User: The target is an ArsR family transcriptional regulator from Pseudomonadota.

Target sequence: MSAASVYKALGDPIRLEIVRRLASCNSSTLGELSQDLGVSRQGARKQIQVLVSAQLVHLTQCGRITEARLDHATLQQAQQHLDQLGKLWDQRLQALKDFAESHDNDT

Starting nanobody, numbered sequentially along the chain: QVQLQESGGGLVAAGGSLRLSCAASGNIDIFFSVGWYRQAPGKERELVASIKGNGGTNYADSVKGRFTISRDNAKNTVYLAMASLKPEDTAVYYCAARRYVFDDDDDDAAKPKTYWGQGTQVTVSS

Model: The structures and outcomes that follow are computed predictions about the binding interface, not measurements.

User: The nanobody's F31, in CDR1, only grazes target S53. What does F31→Q do?

Model: Predicted affinity falls, and the mutant has no reliable binding pose. So faint a contact does not explain the loss, though the ring may help shape the loop.

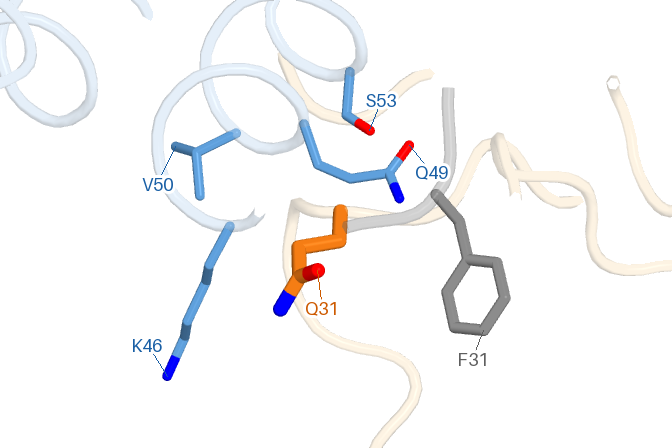
F31→Q near target K46, Q49, V50 and S53, with the old side chain gray, the new one orange and target residues blue. Throughout, dashed lines are the polar contacts of just the one model drawn; only those that persist from model to model count as bonds in the text.

User: What about I30→L/D105→L/D107→S? I30 rests against target Q49. In CDR3, D105 brushes target R41, while D107 forms salt bridges with target R41 and R45 and a backbone hydrogen bond with target G31.

Model: This mutant ranks worse, and its placement is uncertain. Serine cannot keep the salt bridges, a plausible cause, but the mutations are not separated.

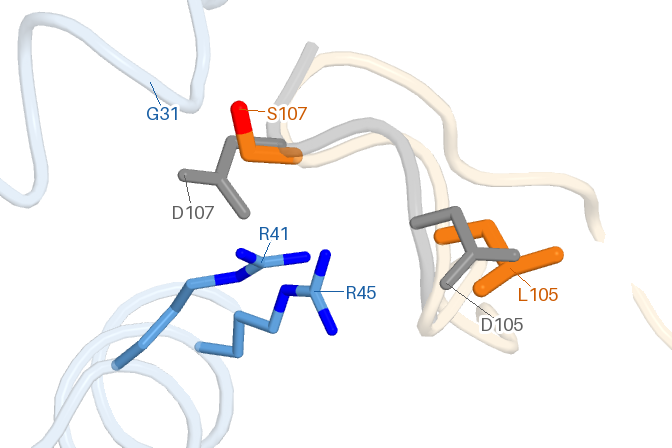
D107→S and D105→L with target G31, R41 and R45.

User: The backbone of A110, in CDR3, hydrogen-bonds to target Q61 and T66. How does A110→L fare?

Model: Predicted affinity falls sharply, with no dependable pose. The backbone lies close to the target's strands here, so leucine probably lacks room.

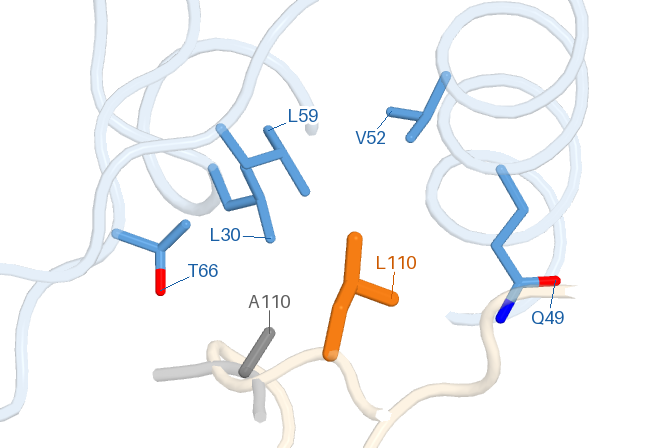
A110→L among target L30, Q49, V52, L59 and T66.

User: And D29→E/D103→E/D107→R? D29 in CDR1 hydrogen-bonds through its backbone to target S53, as D103 does to target R41 and R45. D107 pairs with those same arginines.

Model: It ranks worse, and the prediction settles on no clear complex. A positive charge facing the arginines is likely to be repelled, although either glutamate could contribute.

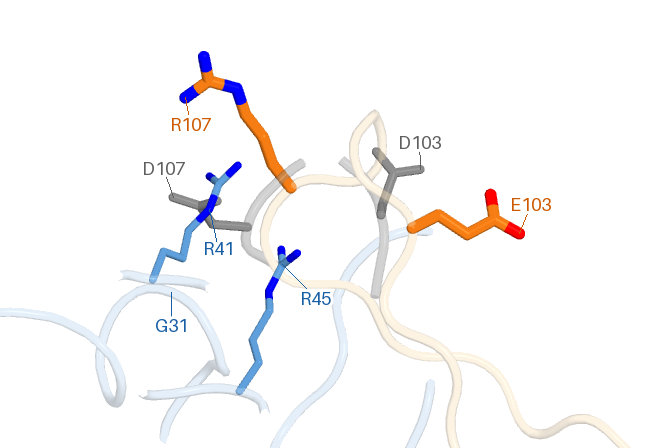
D107→R and D103→E with target G31, R41 and R45.

User: F32 in CDR1 lies against target V52 and S53. What happens with F32→N?

Model: Predicted affinity drops, leaving the pose in doubt. A polar amide is presumably a poor partner for the target's nonpolar valine.

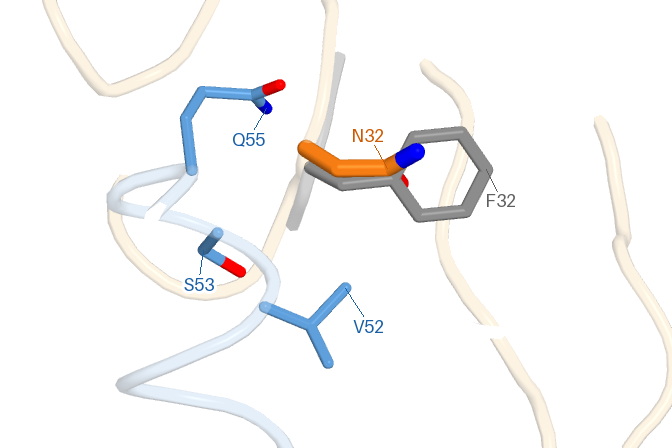
F32→N beside target V52, S53 and Q55.

User: D108 in CDR3 hydrogen-bonds to target T29 and the backbones of target G31 and T66, and leans on target I65. What does D108→T do?

Model: The mutant ranks worse and cannot be placed reliably. Threonine's hydroxyl probably cannot reproduce the carboxylate's hydrogen bonds.

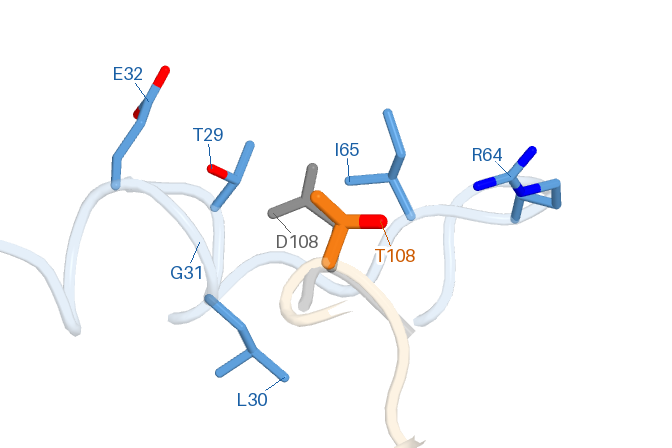
D108→T with target T29, L30, G31, E32, R64 and I65.

User: What about I30→K, at the residue resting on target Q49?

Model: Predicted affinity is essentially unchanged, so the parent sequence stays. K30 trades that contact for a backbone hydrogen bond to target S53, suggesting that isoleucine is not essential.

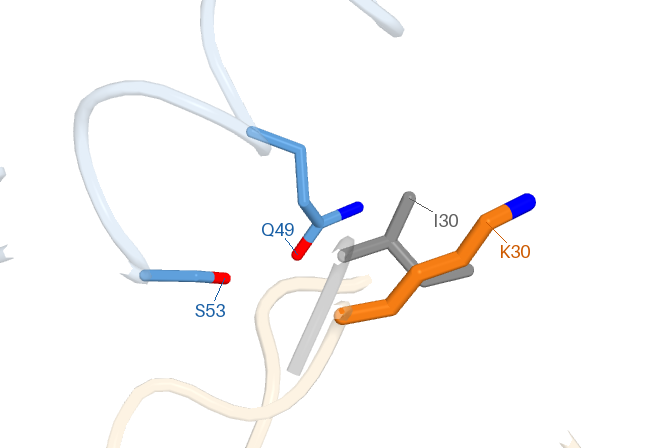
I30→K near target Q49 and S53.

User: Back at D108, with its bonds to target T29, G31 and T66, how does D108→S fare?

Model: Predicted affinity falls, with no trustworthy pose. Since unbranched serine also loses ground, the missing carboxylate is a likelier explanation than threonine's branching.

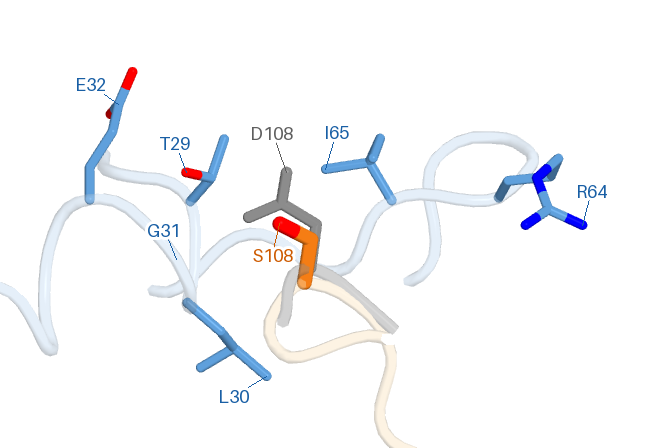
D108→S with target T29, L30, G31, E32, R64 and I65.

User: N54 in CDR2 sits against target Q55 and shares a backbone hydrogen bond with target S2. What does N54→D do?

Model: It ranks about level and is not adopted. D54 keeps both interactions and also meets target M1. The similar shapes of the two side chains probably make the exchange easy.

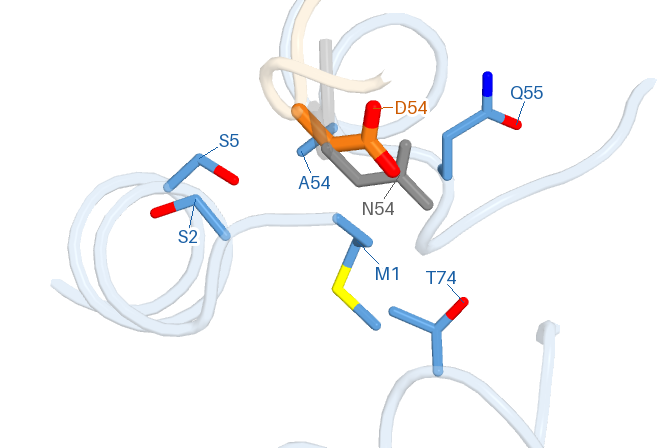
N54→D with target M1, S2, S5, A54, Q55 and T74.

User: And G53→F/D105→Q/P112→S? The backbone of the nanobody's G53, in CDR2, hydrogen-bonds to target S5 and S53. D105 and P112, in CDR3, only skim target R41 and Q61 respectively.

Model: This mutant ranks far worse, without a credible pose. A bulky ring could well disrupt the glycine's close approach, but the other mutations may share the blame.

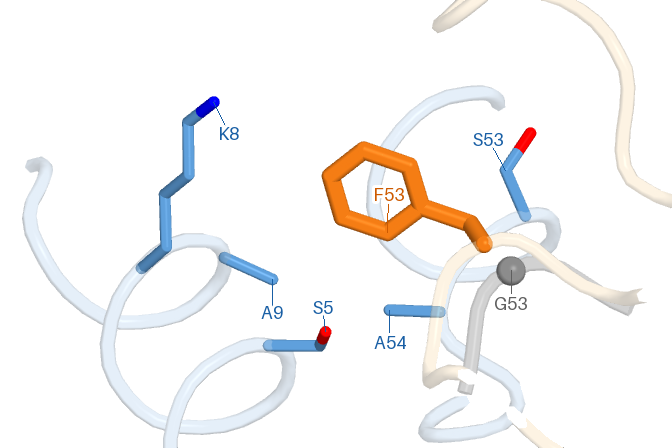
G53→F near target S5, K8, A9, S53 and A54.

User: K52 in CDR2 lies against target Q55. What happens with K52→S?

Model: Predicted affinity rises, and this becomes the parent sequence. The new serine makes only light contact with target S53 and Q55. However, the nanobody's N54 now nestles against target A54 and hydrogen-bonds to its backbone and to target Q55. Removing the long lysine may let the loop settle closer.

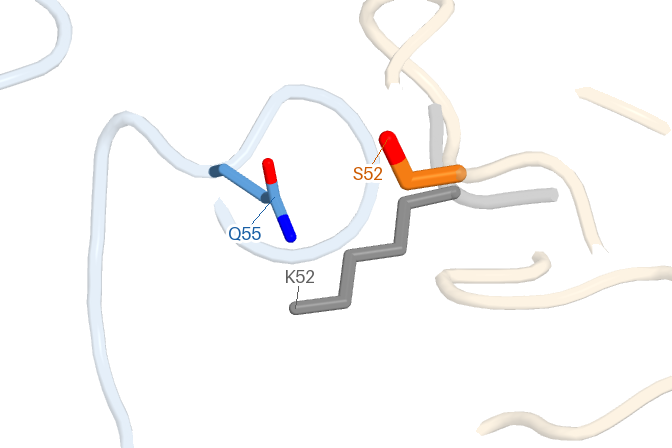
K52→S beside target Q55.

User: From that parent, what about F31→G/N54→R/Y100→I? F31 grazes target S53, and N54 contacts target M1, S2, A54 and Q55. Y100 in CDR3 covers target V52 and L59, with a backbone hydrogen bond to target Q49.

Model: Predicted affinity falls steeply, and no pose is convincing. Losing aromatic rings could matter, as could crowding arginine into the space N54 fills; their effects cannot be told apart.

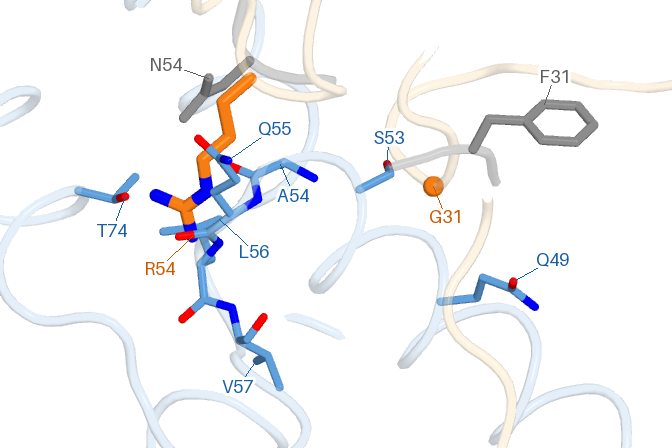
N54→R and F31→G laid onto the parent's pose, with target Q49, S53, A54, Q55, L56, V57 and T74.

User: S33 in CDR1 has no lasting contact with the target. What does S33→Q do?

Model: The ranking hardly moves, and the parent is kept. Glutamine finds no steady partner either, which probably explains the indifference.

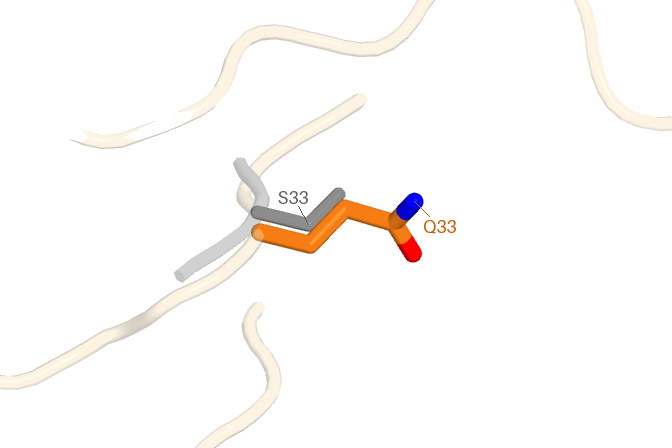
S33→Q, with no target residue close enough to be drawn.

User: How about D29→R, where the backbone hydrogen-bonds to target S53?

Model: The mutant ranks far worse, and its position on the target is unresolved. A backbone bond alone does not account for that. Charge reversal near target K8, or a change in loop shape, might.

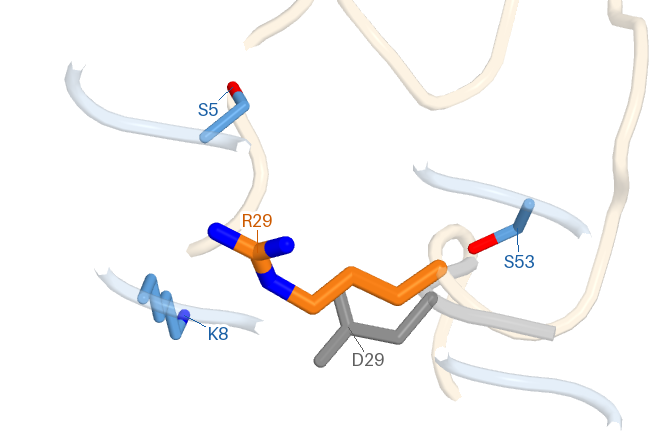
D29→R laid onto the parent's pose, with target S5, K8 and S53.

User: The nanobody's G55, in CDR2, just brushes target M1. What does G55→D do?

Model: It ranks better and is carried forward as the parent sequence. D55 sits against target S2 and hydrogen-bonds to target S5, although N54 loses its hydrogen bond to target Q55. A short hydrogen-bond acceptor seems to suit the target's serine-bearing N-terminus, where glycine has no side chain to offer.

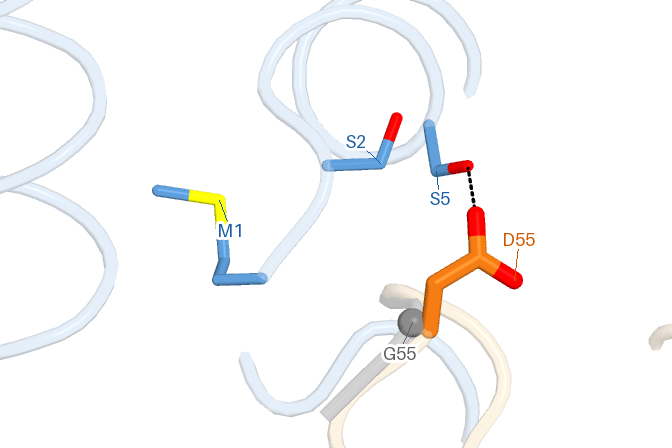
G55→D with target M1, S2 and S5.

User: And F32→V/R99→A/Y100→W? F32 now leans on target V52, R99 in CDR3 grazes target Q49, and Y100 covers target V52 and L59 while its backbone bonds to Q49.

Model: Predicted affinity rises, so all three enter the parent sequence. W100 keeps the backbone bond and lies against target L59 and Q61. V32 only skims target V52 and S53, and A99 has no steady contact. The larger ring may cover the target's strand better, and dropping arginine may ease repulsion from a basic surface, but no mutation can be credited individually.

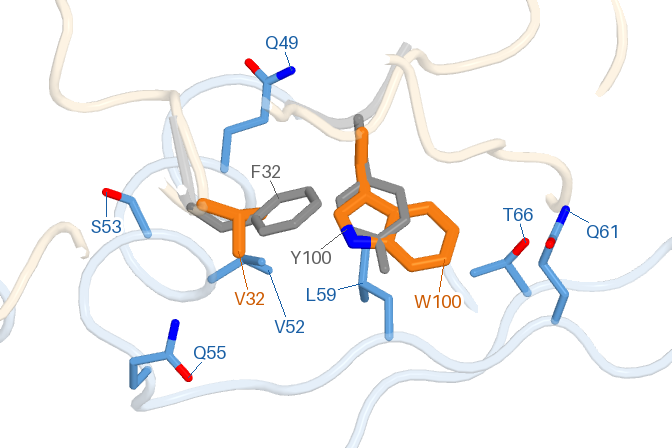
Y100→W and F32→V with target Q49, V52, S53, Q55, L59, Q61 and T66.

User: I30 still rests on target Q49. What happens with I30→V?

Model: Predicted affinity holds steady, and the parent stays. Valine keeps the contact, so isoleucine's extra carbon appears dispensable.

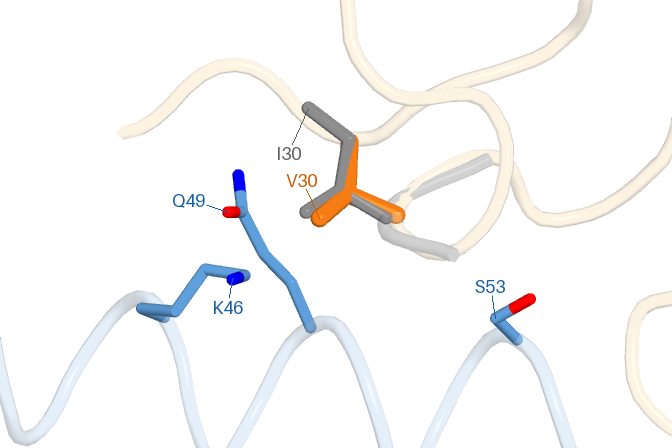
I30→V near target K46, Q49 and S53.

User: What about V32→A/G56→K/D105→L? All are light contacts: V32 with target V52 and S53, G56 in CDR2 with target M1, and D105 with target R41.

Model: The mutant ranks about the same and is not taken up. The contacts stay faint, with K56 also reaching target Q55, and the backbone of the nanobody's G53 gains a hydrogen bond to target S53. These positions look tolerant, though opposing effects could cancel.

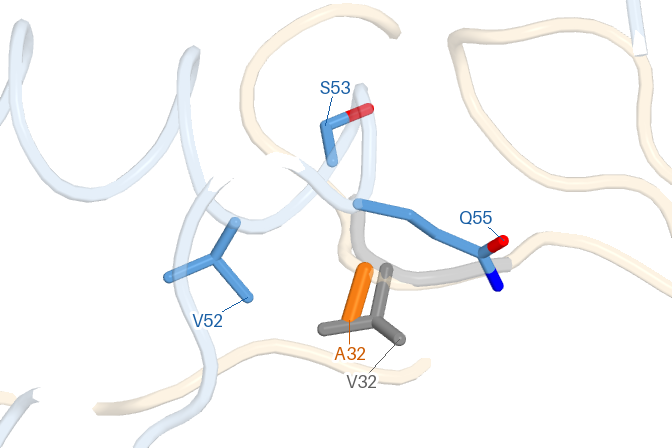
V32→A beside target V52, S53 and Q55.

User: N27 in CDR1 lightly touches target K46. What does N27→Q do?

Model: There is no appreciable change in predicted affinity, so the parent stands. Q27 has no persistent target contact, suggesting the original one contributes little.

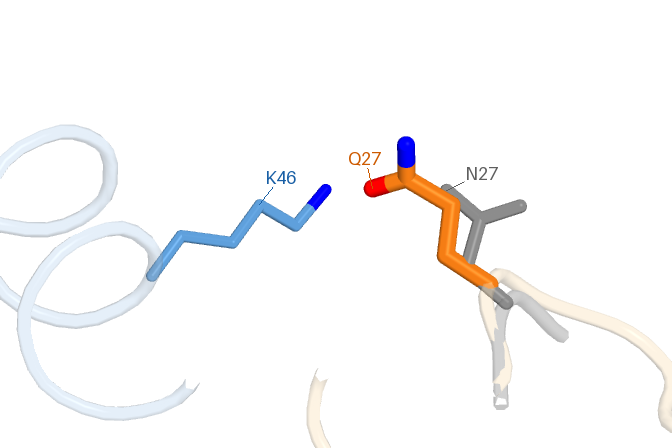
N27→Q near target K46.

User: Which design is best overall?

Model: The parent carrying F32→V/K52→S/G55→D/R99→A/Y100→W. It ranks far better than the start, with moderate confidence in its predicted interface.

Final sequence: QVQLQESGGGLVAAGGSLRLSCAASGNIDIFVSVGWYRQAPGKERELVASISGNDGTNYADSVKGRFTISRDNAKNTVYLAMASLKPEDTAVYYCAARAWVFDDDDDDAAKPKTYWGQGTQVTVSS

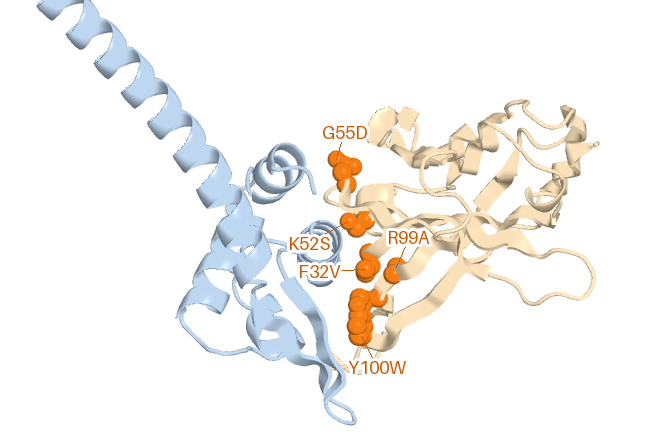
The final complex, with the target pale blue, the nanobody pale orange and side chains that differ from the start as orange spheres.

User: What does this target want from a binder?

Model: The predictions favor an acidic CDR3 facing the target's arginines. D107 pairs with target R41 and R45, D106 pairs with target R64, and the backbones of D103 and D104 add hydrogen bonds. D108 appears to need its carboxylate beside target T29 and G31. The loop also supplies aromatic rings, W100 against target L59 and Q61 and F102 against target L30, R45, I48 and Q49, while position 110 is best kept small.

In CDR2, they favor compact side chains: serine at 52, asparagine or aspartate at 54, and aspartate at 55 for target S2 and S5, with the nanobody's G53 retained. In CDR1, they favor keeping D29 and F31 beside target S53, and a nonpolar residue at 32, which can apparently be small. Nanobody positions 27, 30 and 33 tolerate the single substitutions tried.

The predictions argue against arginine at 29, glutamine at 31, asparagine at 32, serine or threonine at 108, and leucine at 110. Bulk at 53 or 54 and loss of the acid at 107 also look unfavorable, though that evidence comes only from combined mutations.